# Shaping a minibinder against an ester cyclase

The target is an ester cyclase from a Chloroflexota bacterium, possibly one domain of a larger protein. Its site consists mostly of loops and strands, including a proline-rich stretch, with a few helical residues alongside.

Target sequence: MGDARAVVEEKVRLRNADDREGSAALFDERCELEGPGGLKFTGPDGWREMFDLWRAAFPDNALRNVVIRGAGDLCVEEARFVATHTGTLHTPTRVIPPTGSEVDLRYSIVHTVENGRITSFHLYFDQAEMLMQLGLMPLPAAAS

Starting binder, 69 residues with three helices: MTREERLERIIREQKELLRKLAAGEYTEEEYKEVELARDFYKEHVDYLPNPKFRKAAIEFLEELERIRQ

Structure prediction before any mutation:
């Protein structure tokens, strides 16, 4: 379990098992976690904050269709975030009350892993798609 | 907990929030939560994808109006 792929696979498993502390332990103290909308966190505490943010808004969230590809210290996770928006979503730029919306969002995360710990975590997903699924933007006509 | 049960729970929680508002039993944070929901649903209710929740949001706005009278 020392290579980058194995560490990221374990993170996903623990995340889907709702194991906050187990997953947090995989992060280096200086790991920078970044995501869309100005999301920035640092280290295991930063992971706990991100974990809590998504869980508060989406208590039933699950990572589905997970594909993990590694090369050396680099590892890319691609998956779908599937959930129901039943809690308040607090982001750096907005607060969104429950919408009851179902979300199914493609995302990718580029990780680096050193000495069995995640040292960088860069999350990417389409914010416009998220907003449309939550009902903050009208769906394109073809989607209705 | 199923998706449907989770939706029903949040609808009940919002109804309880309005009961607290009507009874004067709310915290400052709960009042702000009501205002956030009011402002959001007034603007976005027609776009909410889930029909059951959209109905609940309309009822939330209607009940809030009754309370404020």
């Amino acid at each position: 379990m020392g290579d980058a792929r194995a560490v990221v696979e374990e993170k996903v498993r623990l995340r889907n098992a709702d194991d906050r502390e187990g997953s947090a332990a995989l992060f280096d103290e200086r790991c920078e976690l970044e995501g869309p909308g100005g999301l920035k966190f640092t280290g295991p505490d930063g992971w706990r904050e991100m974990f809590d943010l998504w869980r508060a808004a989406f208590p039933d969230n699950a990572l589905r269709n997970v594909v993990i590809r590694g090369a050396g210290d680099l590892c890319v996770e691609e998956a779908r975030f599937v959930a129901t928006h039943t809690g308040t979503l607090h982001t750096p730029t907005r607060v969104i009350p429950p919408t009851g919306s179902e979300v199914d969002l493609r995302y990718s995360i580029v990780h680096t892993v050193e000495n069995g710990r995640i040292t960088s975590f860069h999350l990417y997903f389409d914010q416009a798609e998220m907003l449309m699924q939550l009902g903050l933007m009208p769906l394109p006509a073809a989607a209705s | 907990m199923t998706r449907e049960e989770r939706l029903e729970r949040i609808i009940r929680e919002q109804k309880e929030l309005l009961r607290k508002l009507a009874a004067g039993e709310y915290t400052e944070e709960e009042y702000k939560e009501v205002e956030l929901a009011r402002d959001f649903y007034k603007e976005h209710v027609d776009y909410l994808p889930n029909p059951k929740f959209r109905k609940a949001a309309i009822e939330f706005l209607e009940e809030l109006e009754r309370i404020r009278q």

Every structure and every effect on binding described here is computed, not measured. Each candidate is made from the best design so far and compared with it. Among the residues named below, those numbered 55 or lower belong to the binder and the rest to the target.

## Helix 1 and the surface around T86

In the starting binder, R3 hydrogen-bonds to target T84 and lies against E102, while L36 rests on V95 and P97. What does R3Q/L36A do?

It is predicted to impair binding and is dropped. The candidate has no reliable placement on the target. Both side chains shrink, so lost contact surface at either is a plausible cause.

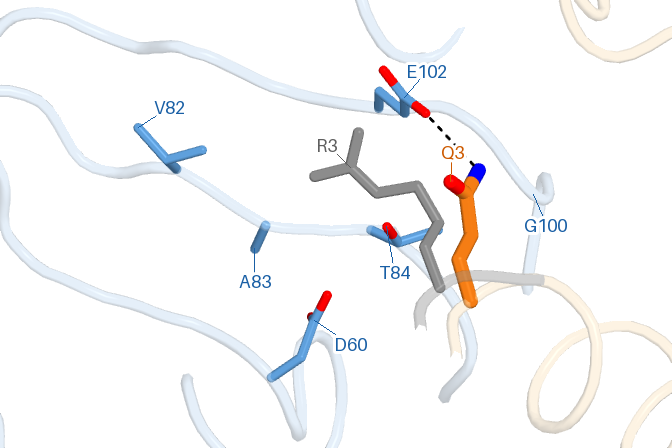
R3Q near target T84 and E102, with the old side chain gray, the new one orange and target residues blue. The close-ups each come from a single predicted structure, whose polar contacts are dashed; the description keeps to bonds found in a majority of the models.

R6 lies against P59 and D60, and I10 against T86 and P98. How does R6G/I10V fare?

Predicted binding improves, and both edits are kept. G6 only grazes T86 and V10 retains P98, while binder R9 gains hydrogen bonds to the backbone and side chain of T86. The smaller residues may let R9 reach this loop.

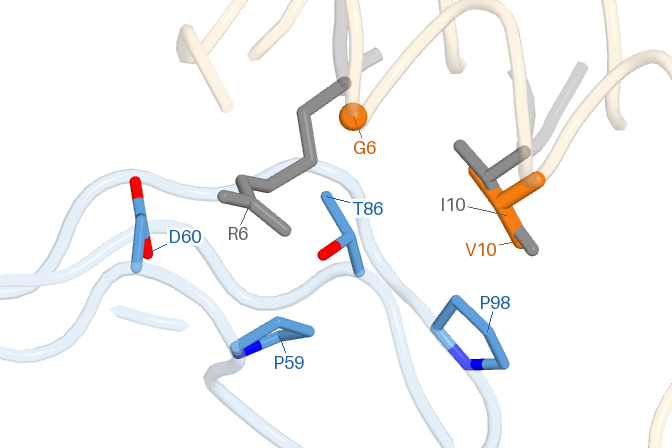
R6G/I10V beside target P59, D60, T86 and P98.

V10 sits on P98, and Y47 brushes G135 and M137. What follows from V10N/Y47F?

The pair is predicted to impair binding severely and is discarded. No dependable bound structure emerges. Polar asparagine may suit the proline ring poorly, though Y47F could contribute.

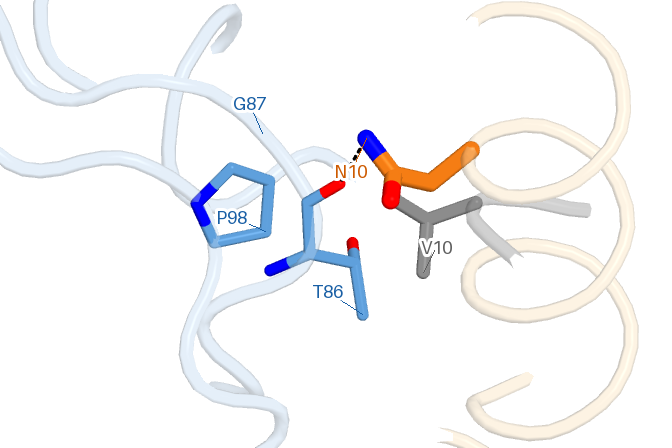
V10N near target T86, G87 and P98.

R3 touches T84 and forms a salt bridge with E102, while G6 skims T86. What happens with R3S/G6R?

Modelled binding weakens, so neither edit stays. S3 hydrogen-bonds to T84 and R6 returns to P59 and D60, but the salt bridge and R9's bonds to T86 disappear. This fits the idea that arginine at position 6 keeps R9 from the loop.

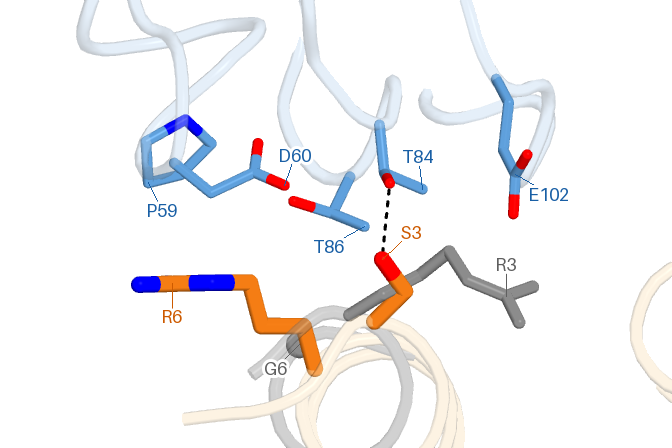
R3S/G6R with target P59, D60, T84, T86 and E102.

## The binder's loop and the surrounding helices

Y47 lightly touches G135 and M137, and F53 covers P98, T99 and G100. What is the effect of Y47N/F53V?

A large loss of binding is predicted, and the candidate is set aside. Its position on the target is uncertain, so contacts cannot explain the result.

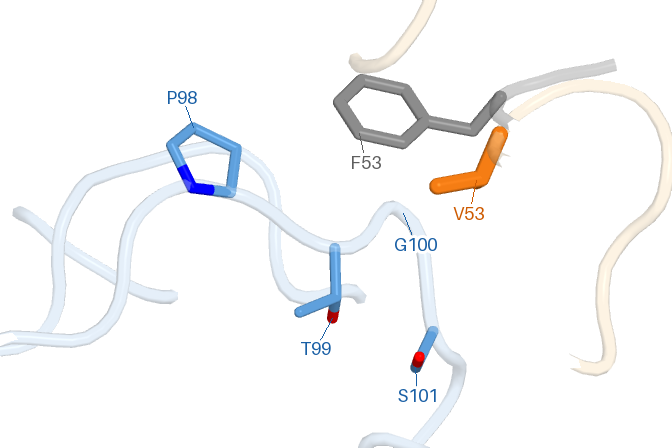
F53V laid onto the earlier design's pose, beside target P98, T99 and G100.

P49 rests against S101 and G135, and Y47 grazes G135 and M137. How does Y47N/P49K compare?

This candidate is predicted to improve binding and becomes the best design so far. N47 hardly reaches G135, but K49 hydrogen-bonds to the backbone of M132 and Q133. Lysine can donate bonds to carbonyl oxygens, as proline cannot, which may underlie the pair's gain.

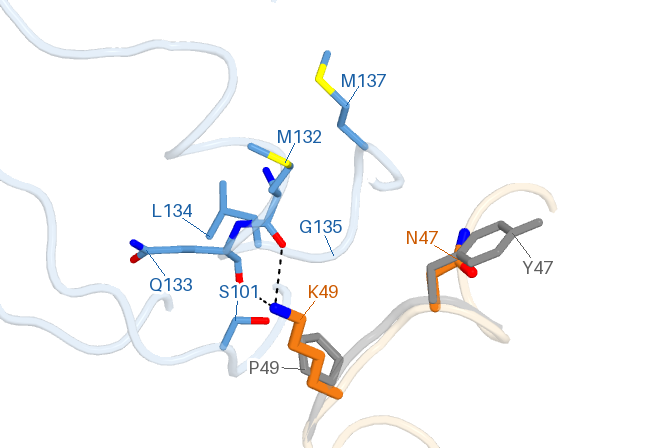
Y47N/P49K near target S101, M132, Q133 and G135.

R9 hydrogen-bonds to T86, and F53 spans P98 through G100. Where does R9E/F53L lead?

Computed binding falls sharply, and the edits are left behind. There is no trustworthy pose to inspect. Glutamate cannot replace arginine as a hydrogen-bond donor, but leucine may also fit poorly.

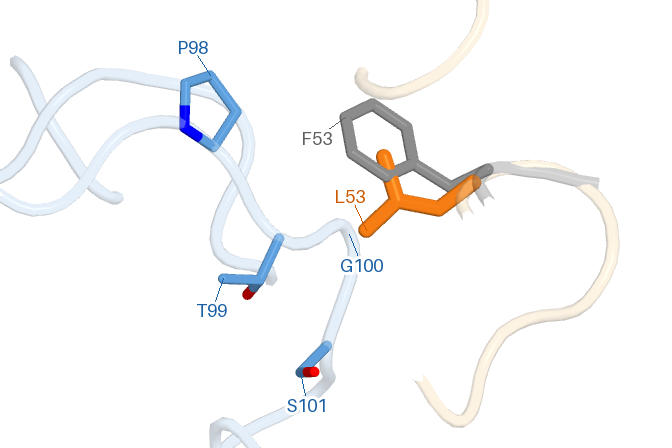
F53L laid onto the earlier design's pose, near target P98 through S101.

K49 bonds to the backbone of M132 and Q133, and F53 lies along P98 through G100. What about K49R/F53L?

It is predicted to impair binding greatly and is not kept. The complex is again uncertain. F53L recurs in both of these setbacks, which casts suspicion on leucine without isolating it.

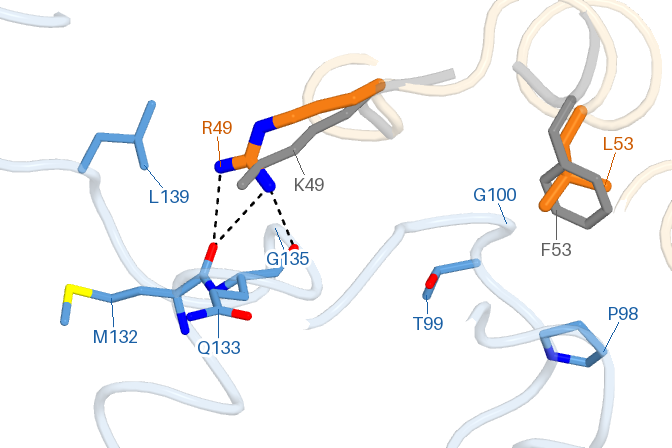
K49R/F53L with target P98, T99, G100, M132 and Q133.

## The stretch from V95 to G100

Q14 makes slight contact with P98, as A37 does with P97. What does Q14F/A37H change?

The edits are predicted to improve binding and carry forward. H37 settles against P97 and binder M1 meets P59, while F14 has no persistent target contact. A ring resting on proline may supply surface that alanine lacks, although F14 could act indirectly.

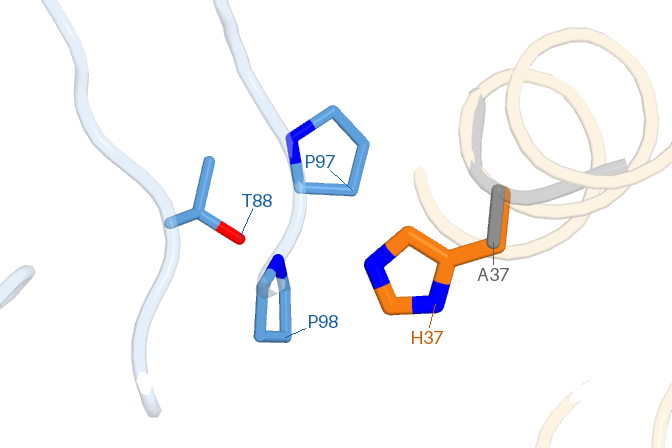
A37H beside target T88, P97 and P98.

V10 now touches T86 and P98, and F53 contacts P98 through G100. How does V10D/F53T turn out?

Predicted binding is far weaker, so the pair is dropped. D10 bonds to the G87 backbone, T53 keeps T99 and G100, and hydrogen bonds form from E33 to H90 and from H37 to T88. However, R3 loses its packing against E102, R9 its T86 backbone bond, and L36 its contact with P97. The polar replacements seem to shift the interface unfavorably.

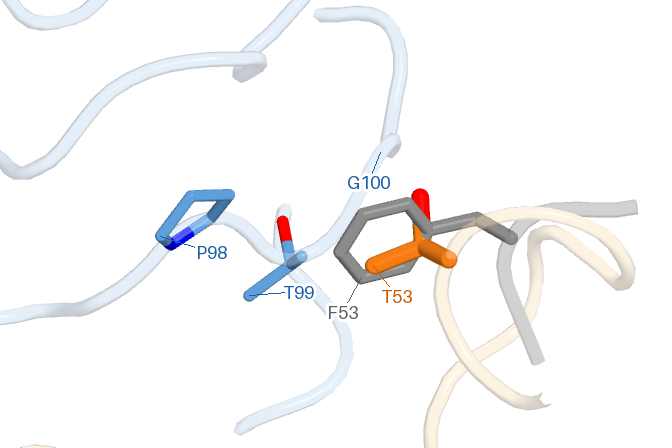
F53T beside target P98, T99 and G100.

With K49 bonded to M132 and Q133, and F53 on P98 through G100, what comes of K49H/F53Y?

The candidate is predicted to impair binding heavily and goes no further. Y53 preserves the ring's contacts and N50 meets G100, but H49 trades the backbone bonds for contact with G135. R3 also leaves T84, and L7 leaves T86. These losses probably outweigh the gains.

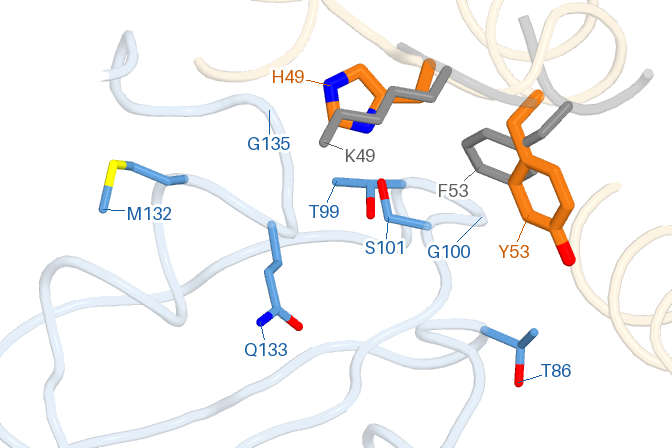
K49H/F53Y near target T99, G100, M132, Q133 and G135.

L36 leans on V95 and P97, and F53 on P98 through G100. What results from L36I/F53V?

Binding is predicted to improve, and both edits are adopted. I36 keeps the same partners. V53 gives up P98, while N50 moves against G100 and hydrogen-bonds to its backbone, perhaps using the freed space. Since F53V also appears in an earlier steep loss, its value seems to depend on the surrounding sequence.

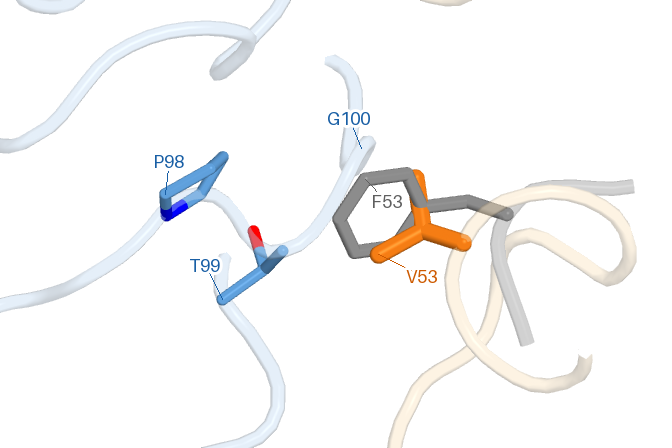
F53V with target P98, T99 and G100.

L7 contacts T86, and H37 contacts P97. How does L7A/H37Y perform?

It is predicted to impair binding and is passed over. Y37 hydrogen-bonds to T88 and covers P97 and P98, and M1 gains D60. Yet A7 has no lasting contact, and R3 no longer rests on T84 or E102. Loosening helix 1 may cost more than tyrosine adds.

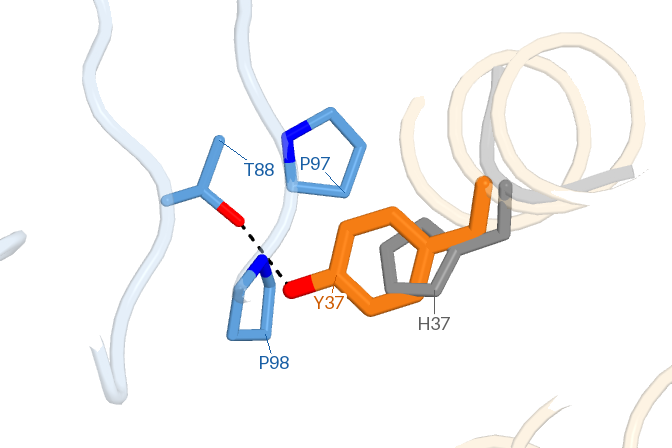
H37Y near target T88, P97 and P98.

## Backbone contacts across the site

R9 bonds to the T86 backbone, and I36 lies on V95 and P97. What does R9A/I36Y bring?

Modelled binding declines, leaving the best design so far unchanged. Y36 keeps both partners and adds a bond to the V95 backbone, but A9 disengages and N50 loses its G100 bond. The new bond apparently does not compensate.

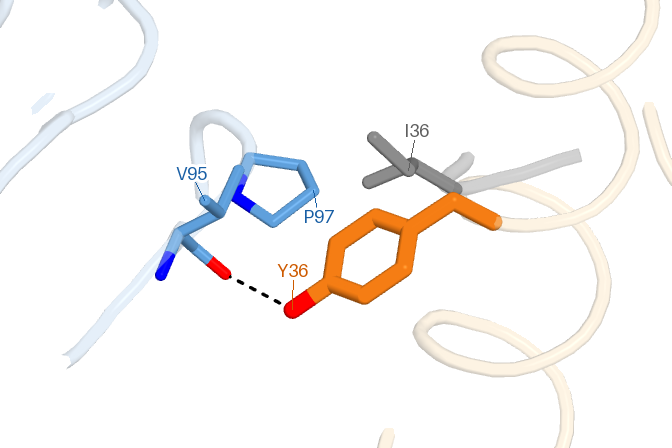
I36Y beside target V95 and P97.

Y41 touches P97 and bonds to the P98 backbone, as R9 does to that of T86. What happens under R9A/Y41F?

The pair is predicted to impair binding markedly and is rejected. A9 loses steady contact, F41 merely brushes the prolines, and the N50 bond disappears, although F14 reaches P98. The drop exceeds that of the previous R9A candidate, suggesting that the Y41 hydroxyl matters.

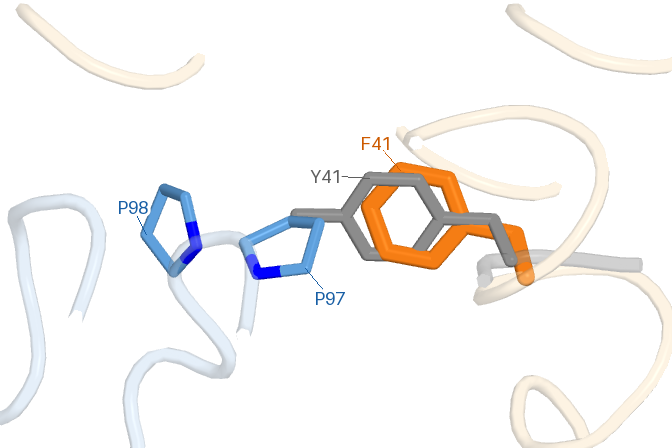
Y41F beside target P97 and P98.

L48 rests on T99, while K55 has no consistent target partner. What difference does L48I/K55S make?

Predicted binding stays about the same, and the edits are not retained. I48 only skims T99, and the bonds from K49 to M132 and from N50 to G100 vanish. The contacts do not explain why this costs so little.

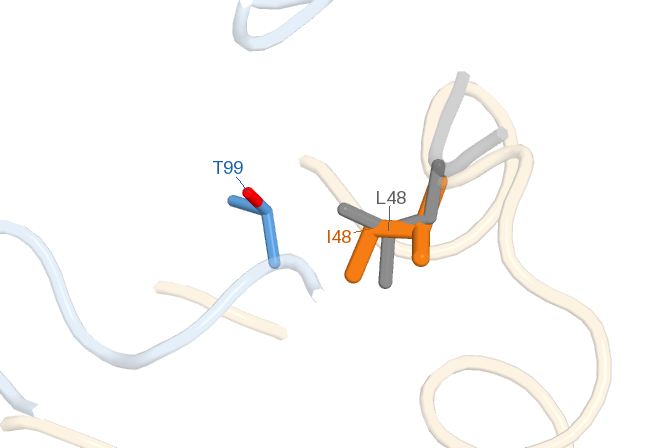
L48I next to target T99.

R9 holds the T86 backbone, and V10 lies against T86 and P98. How does R9H/V10A fare?

Computed binding drops steeply, so the candidate is discarded. H9 makes no stable contact and A10 keeps only P98. Both shorter side chains let go of T86, a likely reason for the loss.

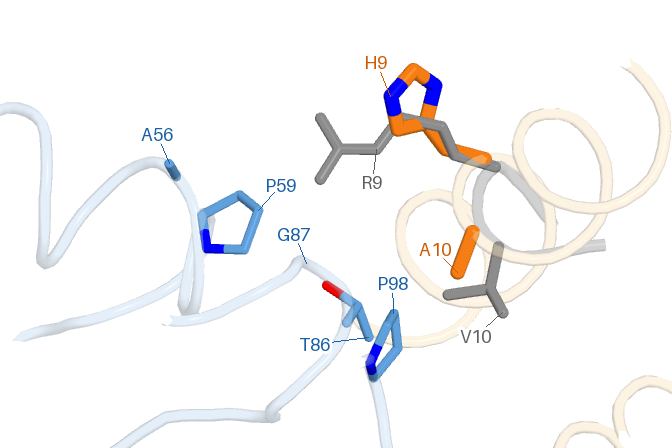
R9H/V10A near target P59, T86, G87 and P98.

## The whole interface

The best design overall carries R6G/I10V/Q14F/L36I/A37H/Y47N/P49K/F53V. It is predicted to bind far better than the start, with a confidently modelled interface.

Final sequence: MTREEGLERVIREFKELLRKLAAGEYTEEEYKEVEIHRDFYKEHVDNLKNPKVRKAAIEFLEELERIRQ

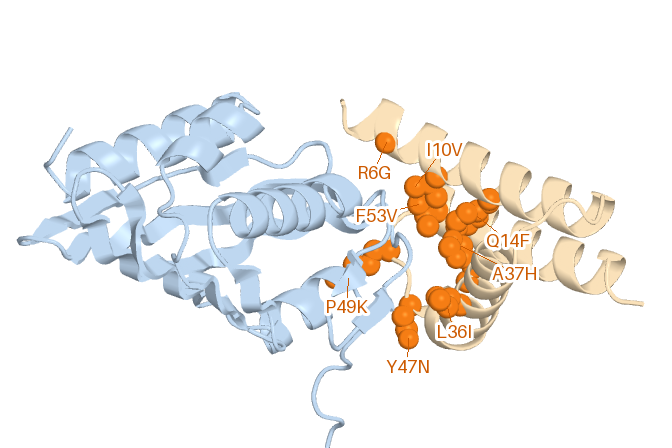
The final complex, with the target pale blue, the binder pale orange and side chains that differ from the start as orange spheres.

The predictions favor a binder that covers the target's proline-rich stretch and hydrogen-bonds to the nearby backbone. On helix 2, that means an aliphatic residue at 36, histidine at 37 and tyrosine at 41. F40 contacts I96, P97, T99 and L136, and H44 contacts L136, though neither is tested by an edit.

On helix 1, the preferred combination has arginine at 3 for E102, arginine at 9 for the T86 backbone, glycine at 6, and nonpolar L7 and V10 against T86. Around the binder's loop, the predictions favor lysine at 49 for the M132 backbone and, alongside the other retained edits, valine at 53 with N50 reaching G100.

They disfavor shortening R3 or R9, placing polar residues at 10 and removing the Y41 hydroxyl. Leucine, threonine and tyrosine at 53 appear only in much poorer candidates. Because the edits come in pairs, these preferences remain inferences, but several candidates suggest that a new hydrogen bond does not repay the loss of established contacts.